# Reading a minibinder interface with a Knr4/Smi1-like protein

The starting design was a 63-residue minibinder against a Knr4/Smi1-like domain-containing protein from Alphaproteobacteria, possibly represented here by a single domain. All structures and shifts in binding described below came from computation, not from experiment.

Target sequence: MRFQFDASFEARPLHRAEDVVLDLDSIESALKLLLPTELRDLFEQFGAAIIFDQQVEFLAPHCIFSNEAGRIGLDLIYGPLNGDHGIVRRNEQLSCQLPEWAVAFAEIGGGNMLLIDRRDHGVSVWLHDEVLSSRAVTPIYAGFRDFLDALVRIDAPPLPSIDELGLDLKAMGLTKE

Starting binder: MIYDFDFDDDYDVYYDSDEKEVHFISDRGGGFIIKRHADDYNQAYNFARRFFLRMLYDSDYLR

Backbone model:
């Protein structure tokens, strides 16, 4: 049974590269992590980091980063490809900052991230500014599927279109050449 | 309170939690300002980050 996000999340790949071959065993070796089944499913479905066109949140009421409703917003989930939002590269960059049991798999804003525990696939919040104490890490879900099942769409205004804003992306220097 | 989102040197992006308004400001392209209501930090950050990432990295959005 393959995991899929609720269609209402409008999940989609960020910066998808054309015709890339995934090597999930190599990813597992590099991370020293047996990927949760659902994360393998997501890597195969999207082939890239995942963003959401809707506001997606999860409950984390014991974490100081949560809002008044006790929720945290999910920014993006890292992808299987080597690049700016690739799970392997990001963990290489963070290796000296993370607990030895941890793999970072998602961003939640403010430079803060979500961690998978290699030992049991538990999910924790990591607050990057709290480098001097174990309080930088707050366990939030006992398993990776529990985390995914906790995701909810929150009503929010849609992103404006480029045409709606009247922007000239070439004049702004925002198109690749 | 003002929460500054340091995404890129070319953009001034922040959330004013007293006014409940996120601002996305640039001088690029003759200058533009985007202002949106946001109930809290999460909503403001999500809007600003999704717009920034889609504007800069997502070829389908840029078309």
């Amino acid at each position: 049974m393959r995991f899929q996000f609720d269609a209402s999340f409008e999940a989609r790949p960020l910066h998808r590269a054309e015709d890339v071959v995934l090597d999930l065993d190599s990813i597992e070796s590099a991370l020293k992590l047996l990927l949760p089944t659902e994360l393998r499913d997501l890597f195969e479905q999207f082939g890239a980091a995942i963003i959401f066109d809707q506001q997606v949140e999860f409950l984390a009421p014991h974490c100081i980063f949560s809002n008044e409703a006790g929720r945290i917003g999910l920014d993006l989930i890292y992808g299987p490809l080597n690049g700016d939002h690739g799970i392997v590269r990001r963990n290489e960059q963070l290796s000296c900052q993370l607990p030895e049991w941890a793999v970072a798999f998602a961003e939640i804003g403010g430079g803060n991230m979500l961690l998978i525990d290699r030992r049991d696939h538990g999910v924790s919040v990591w607050l990057h500014d709290e480098v001097l104490s174990s309080r930088a890490v707050t366990p939030i879900y006992a398993g990776f599927r529990d985390f995914l099942d906790a995701l909810v769409r929150i009503d929010a205004p849609p992103l404006p279109s480029i045409d709606e804003l009247g922007l000239d992306l070439k004049a702004m220097g925002l198109t690749k050449e | 309170m003002i929460y500054d989102f340091d995404f890129d040197d070319d953009y001034d992006v922040y959330y004013d939690s007293d006014e409940k308004e996120v601002h996305f400001i640039s001088d690029r392209g003759g200058g533009f300002i985007i202002k949106r209501h946001a109930d809290d930090y999460n909503q403001a950050y999500n809007f600003a980050r999704r717009f920034f990432l889609r504007m800069l990295y997502d070829s389908d959005y840029l078309r």

The binder lay with its helix along the target. On the polar side, binder R49 formed salt bridges with target D75 and E107, binder R50 hydrogen-bonded to the backbone of target D53, and binder R54 paired with that aspartate while lying near the like-charged target R12. On the nonpolar side, binder F47 and F51 from the helix, with F32 and I34 from the fourth strand, met the target's C-terminal stretch at L159, P160, L165, L167 and M172.

Each candidate carried one binder substitution and was compared with the incumbent, the best design up to that point.

## 1. S59→P

S59→P, in the loop after the binder's helix, was predicted to boost binding. Neither residue held a steady target contact, but the pose shifted. Binder R36 gained a salt bridge with target E164, and binder Q43 and R50 reached target P157, while binder F32 left target L167. Proline restricts the backbone, so it may have acted by shaping the loop. This candidate became the incumbent.

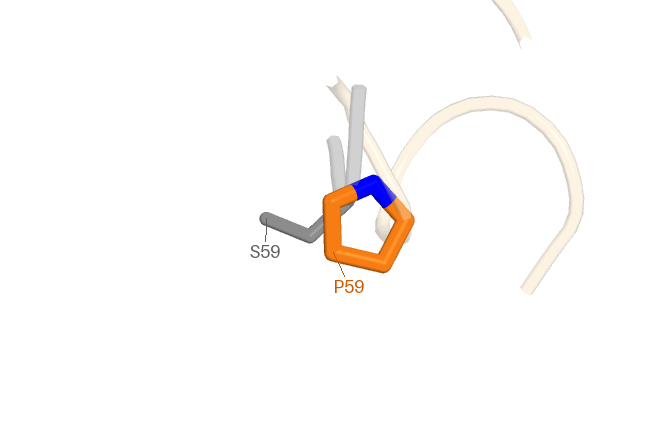
S59→P, with the old side chain gray and the new one orange; target residues, blue in close-ups, are too distant to appear here. Here and below, any dashes link polar atoms that lie close in one sampled model; the text goes by what most predictions agree on, which may be fewer bonds.

## 2. R50→M

The helix substitution R50→M underperformed in silico. The arginine had hydrogen-bonded to the backbones of target D53 and P157 while resting against target Q54 and L159. Methionine's side chain cannot donate those bonds, a plausible cause, although the candidate could not be placed reliably on the target.

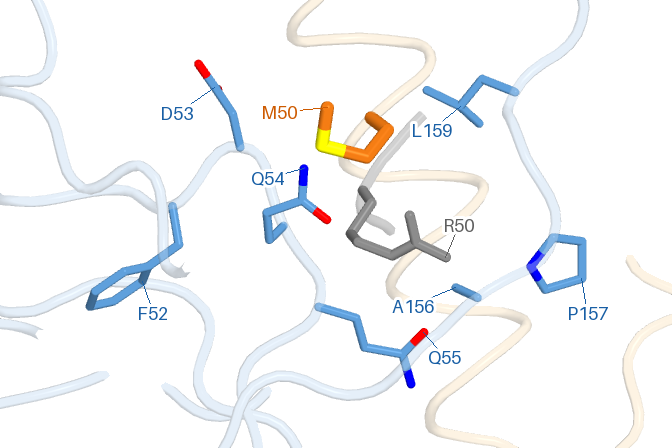
R50→M beside target D53, Q54, Q55, P157 and L159.

## 3. R36→K

R36→K, in the loop before the helix, was computed to be strongly unfavorable. The arginine had formed a salt bridge with target E164, and with lysine no trustworthy pose emerged. Since both residues are positive, arginine's reach or its broad hydrogen-bonding group probably mattered beyond charge.

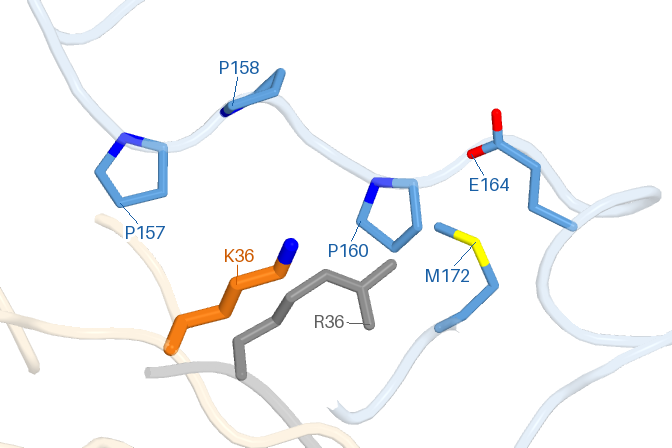
R36→K with target P157, P158, P160, E164 and M172.

## 4. F47→H

With F47→H, the design was inferior by the score. This helix phenylalanine had lain against target L159 and P160. The smaller, more polar histidine presumably suited that nonpolar surface less well, but the modelled complex was too uncertain to show its contacts.

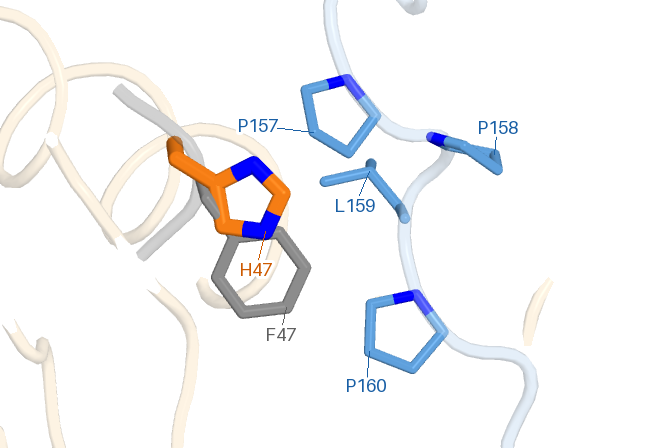
F47→H along target P157, P158, L159 and P160.

## 5. N42→T

N42→T, early in the helix, was predicted to diminish binding. In the incumbent, the asparagine had hydrogen-bonded to target E57. Threonine is shorter and branches close to the backbone, so it may have been unable to reach that partner. There was no dependable pose in which to check this.

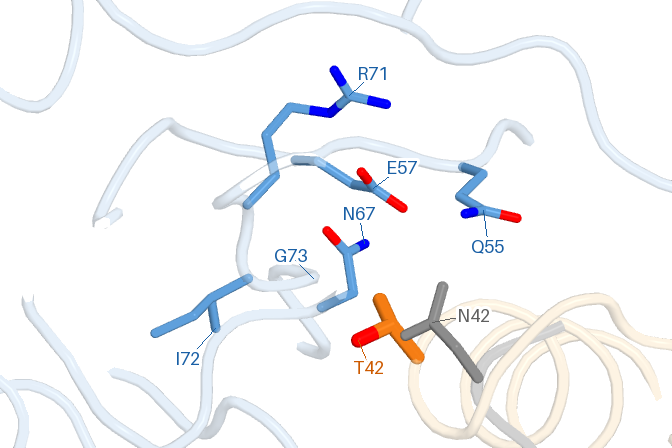
N42→T near target Q55, E57, N67 and I72.

## 6. I33→F

The candidate carrying I33→F, in the fourth strand, underperformed in silico. Isoleucine had only grazed target D168, and the variant's placement was uncertain, so contacts explained little. Branched residues such as isoleucine favor strands, and the cost may have arisen within the binder's own fold.

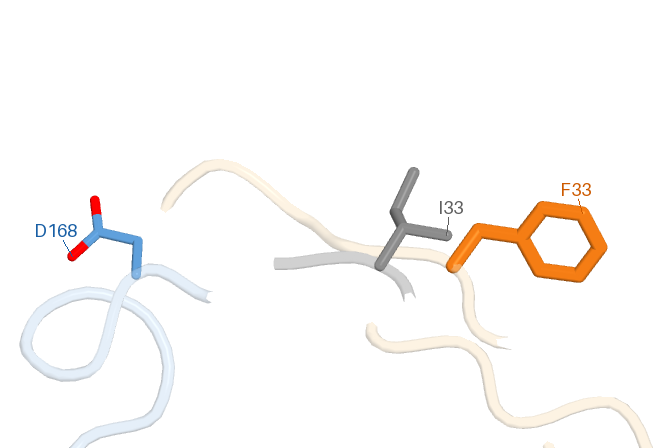
I33→F next to target D168.

## 7. M55→Y

M55→Y, late in the helix, was predicted to boost binding greatly. Methionine had no steady partner in the incumbent, whereas tyrosine hydrogen-bonded to the backbone of target P160 and leaned against target L165. A ring tipped with a hydroxyl plausibly suited this mix of nonpolar side chains and exposed backbone. Elsewhere, binder Y61 gave up its own bond to target P160, and binder R50 gained contact with target Q55. Y55 joined P59 in the incumbent.

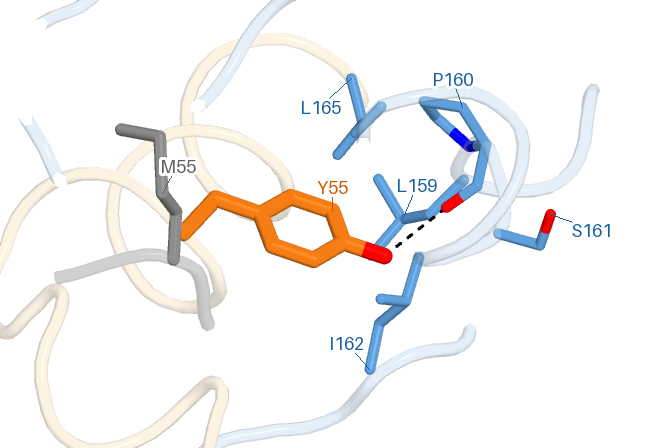
M55→Y among target L159, P160, S161, I162 and L165.

## 8. G31→S

G31→S, in the fourth strand, was computed to be unfavorable. Glycine had made no steady contact, and serine merely brushed target M172 and L174. Binder F32 gained target L174, but binder N42 lost target E57 and N67, and binder R50 lost target Q55. The new contacts apparently did not repay those losses.

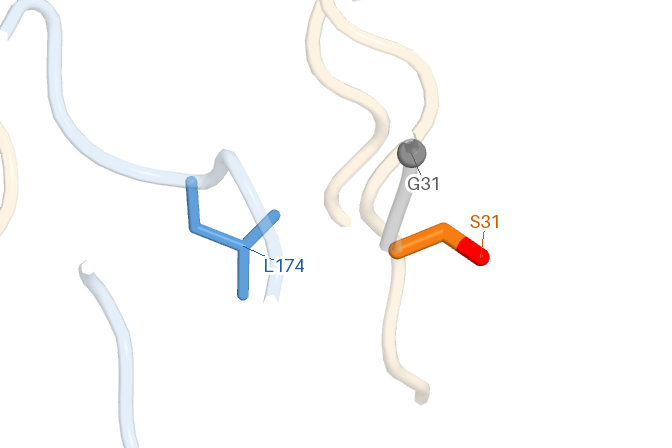
G31→S near target L174, with the old binder laid onto the new pose.

## 9. R49→Q

R49→Q left the design far inferior by the score. Glutamine still touched target D75 from the helix, but the salt bridges to target D75 and E107 were gone. The pose shifted, and binder N42 and Y45 lost their hydrogen bonds to target E57 and D75, respectively. This acidic patch seemed to need a positive charge, which an amide cannot supply.

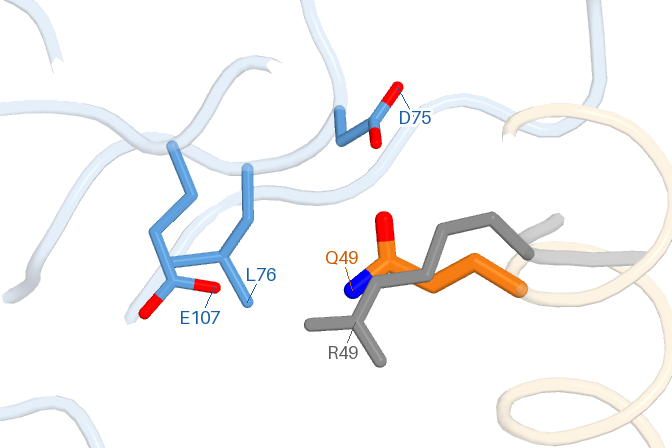
R49→Q facing target D75, L76 and E107.

## 10. R50→L

R50→L underperformed heavily in silico. The arginine had bonded to the backbone of target D53 and lain along target Q54, Q55 and L159; the leucine variant gave no reliable pose. Together with the methionine result, this suggested that nonpolar bulk could not replace a long hydrogen-bond donor here.

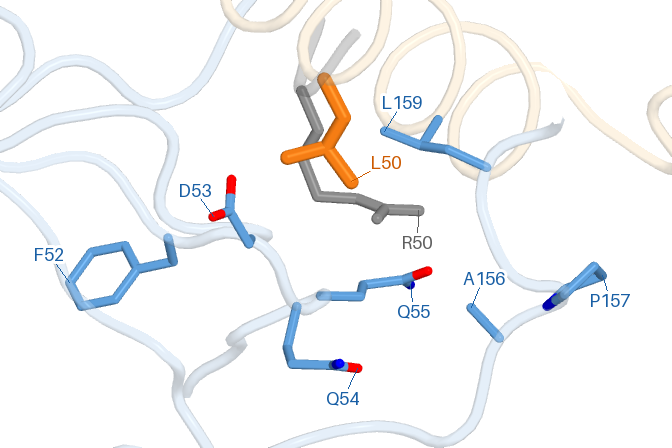
R50→L beside target D53, Q54, Q55 and L159.

## 11. K20→E

The charge reversal K20→E, in the third strand, outperformed the incumbent in silico. Neither residue touched the target steadily, so the effect was presumably indirect. The pose shifted, and binder R36 settled against target P157 and hydrogen-bonded to the backbones of target P157 and P158. Binder Y55 lost its bond to target P160, suggesting that this bond was dispensable. E20 was carried forward with Y55 and P59.

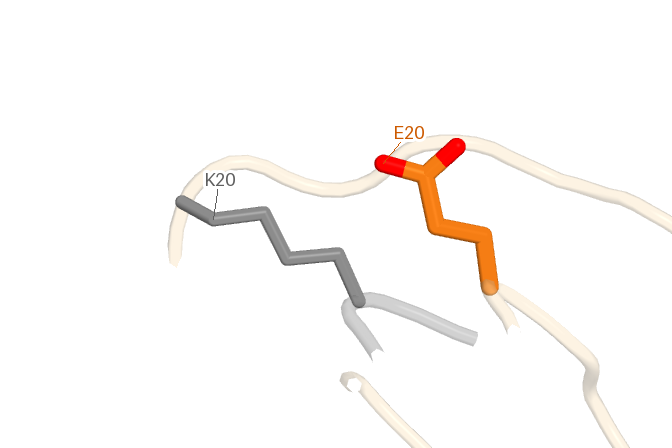
K20→E, with no target residue near enough to be drawn.

## 12. G31→S

G31→S, now made in the incumbent carrying E20, was predicted to diminish binding. Glycine and serine both only skimmed target M172. Elsewhere, binder R50 lost target L159 as binder F51 gained it, and binder P59 moved from target T175 to target H15. A setback in both backgrounds hinted that glycine's small size or backbone freedom was useful.

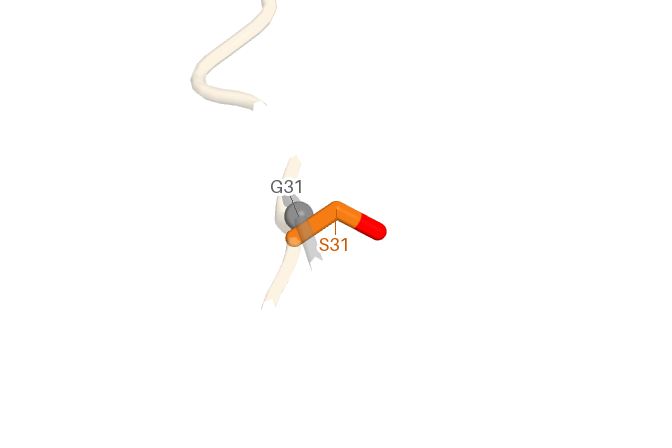
G31→S, with no target residue within drawing range.

## 13. L53→Y

In the helix, L53→Y was computed to be highly unfavorable. Leucine had nestled among target L14, I51 and L76, and tyrosine kept L14 and I51 but lost L76. The pose shifted, breaking the salt bridge between binder R49 and target E107. The larger, hydroxyl-bearing ring probably fitted this nonpolar pocket poorly and displaced the helix.

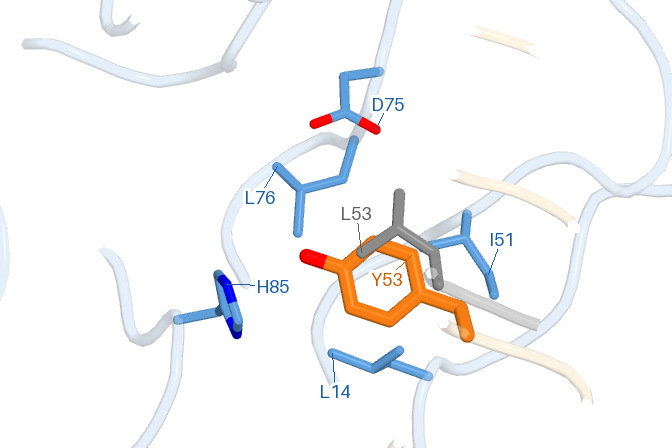
L53→Y among target L14, I51, D75, L76 and H85.

## 14. D39→K

D39→K, just before the helix, proved far inferior by the score. Neither side chain had a steady target partner. Binder R36 nevertheless lost its hold on target P157 and binder I34 left target L165, although other contacts formed. Aspartate often stabilizes the start of a helix, so lysine may have unsettled this junction.

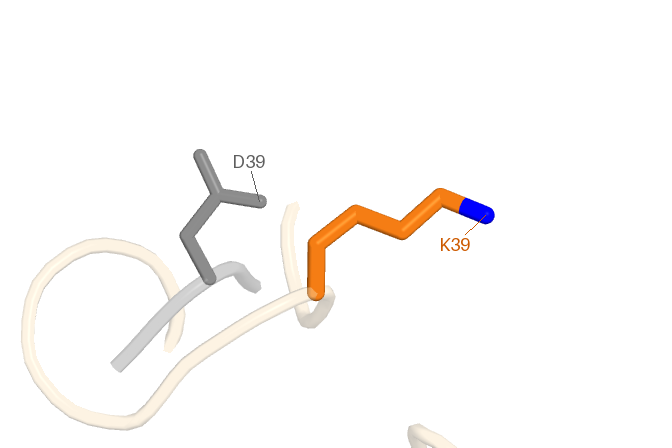
D39→K, with the old binder laid onto the new pose and no target residue close enough to show.

## 15. A38→L

The loop substitution A38→L left predicted binding about the same. Unlike alanine, leucine reached target P157, and binder D8 gained a salt bridge with target K176. Binder R36, however, lost its bond to the backbone of target P157, so gains and losses may have cancelled. The incumbent kept alanine.

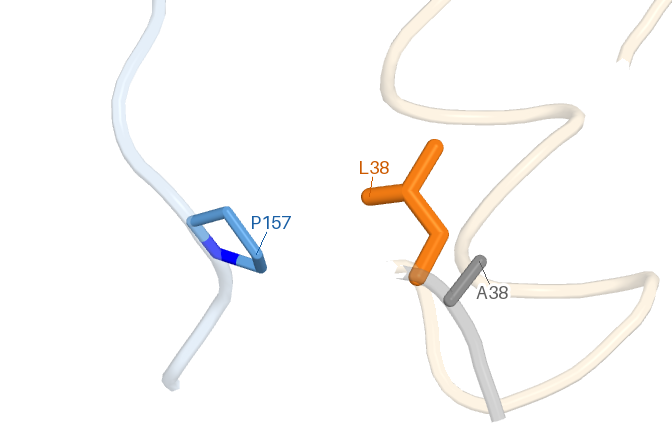
A38→L beside target P157.

## 16. H37→K

H37→K, in the same loop, was computed to be roughly neutral. Neither residue engaged the target steadily, and the interface changed only in that binder F51 reached target L159. The position appeared to tolerate this exchange, which was not retained.

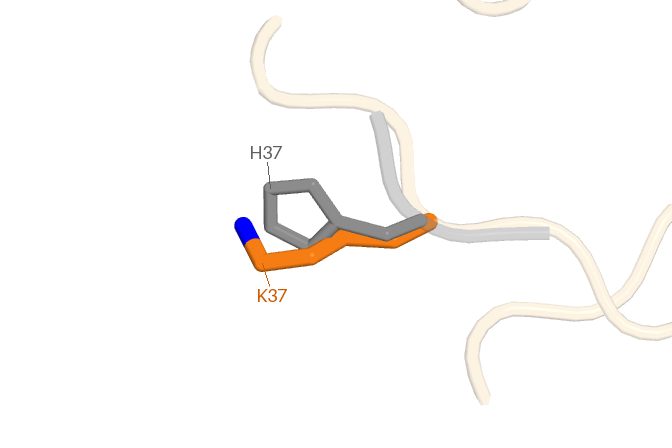
H37→K, with the target too distant for any residue to be drawn.

## 17. F51→M

F51→M was predicted to diminish binding sharply. From the helix, phenylalanine had spanned target P160, I162 and L165. Methionine touched target L159 and P160 but left I162 and L165, and binder L53 also lost target L14. Both side chains are hydrophobic, so the ring's breadth and rigidity probably made the difference.

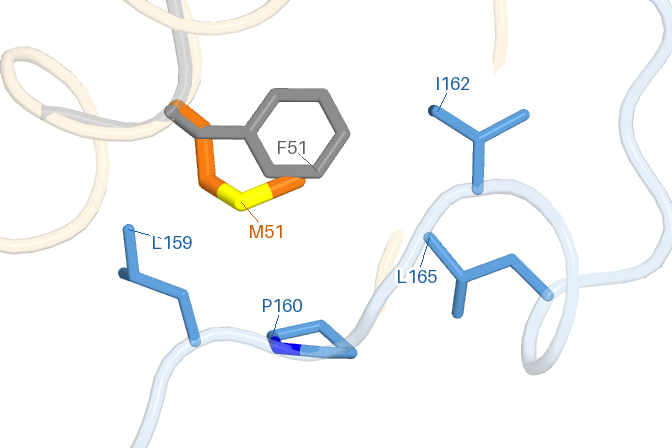
F51→M against target L159, P160, I162 and L165.

## 18. R36→W

With R36→W, the design underperformed in silico by a wide margin. Tryptophan still rested on target P157, but arginine's hydrogen bonds to the backbones of target P157 and P158 disappeared. New salt bridges from binder D8 and D10 to target K176 did not rescue the candidate. Covering the proline was apparently no substitute for bonding to the backbone.

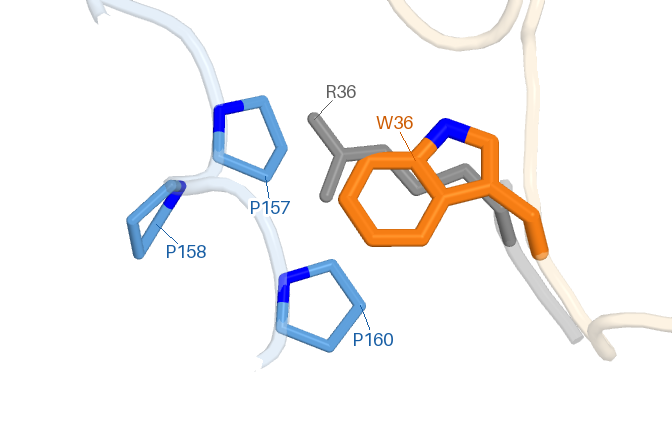
R36→W beside target P157, P158 and P160.

## 19. R36→K

R36→K, this time in the presence of E20 and Y55, was far inferior by the score. Lysine made no steady target contact where arginine had gripped target P157 and P158, although binder Y55 regained its bond to target P160. Arginine can donate hydrogen bonds to neighboring carbonyls from one flat group, a geometry that neither lysine nor tryptophan seemed to reproduce.

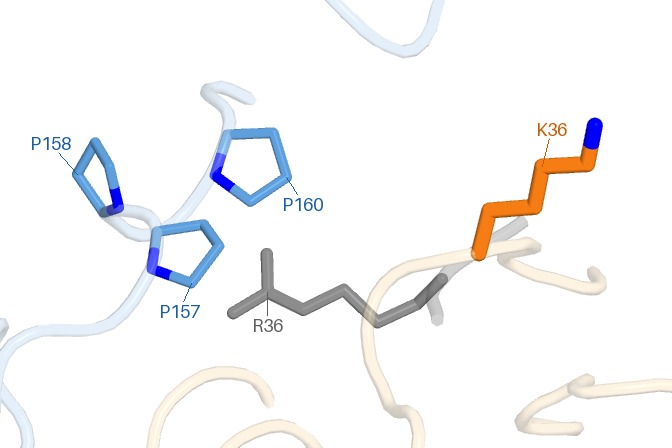
R36→K near target P157, P158 and P160.

## The resulting design

The best design was candidate 11, carrying K20→E + M55→Y + S59→P. It was far superior to the start by the score, and its interface was predicted with confidence.

Final binder: MIYDFDFDDDYDVYYDSDEEEVHFISDRGGGFIIKRHADDYNQAYNFARRFFLRYLYDPDYLR

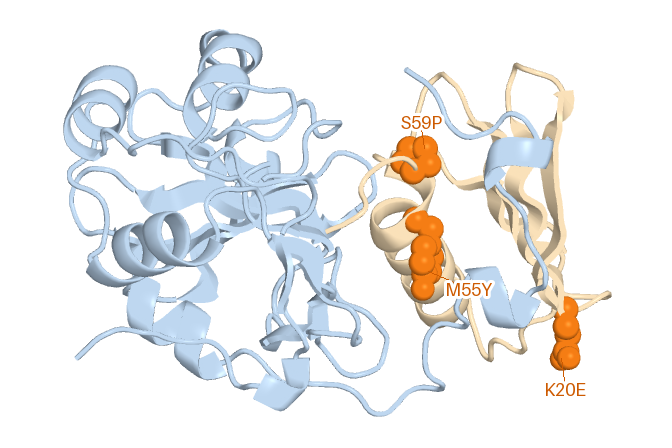
The whole final complex, with the target pale blue, the binder pale orange and the substituted side chains E20, Y55 and P59 as orange spheres.

## What this target wants from a binder

The predictions favored arginine at three binder positions: R49 against the acidic target D75 and E107, R50 at the backbone of target D53, and R36 at the backbones of target P157 and P158. They also preferred binder N42, a hydrogen-bond partner for target E57, to threonine.

On nonpolar surfaces, they favored matching shapes. Binder L53 fitted among target L14, I51 and L76, while the aromatic binder residues F47, F51 and Y55 lined the target from L159 to L165, with Y55 ending up against target S161 and I162. Binder E20 and P59 were favored too, probably for indirect reasons.

The predictions argued against trading those arginines for neutral residues, or R36 even for lysine, and against giving up the phenyl rings at F47 and F51 or enlarging L53 to tyrosine. They also favored keeping binder G31, I33 and D39: a position with little target contact was not necessarily free to change.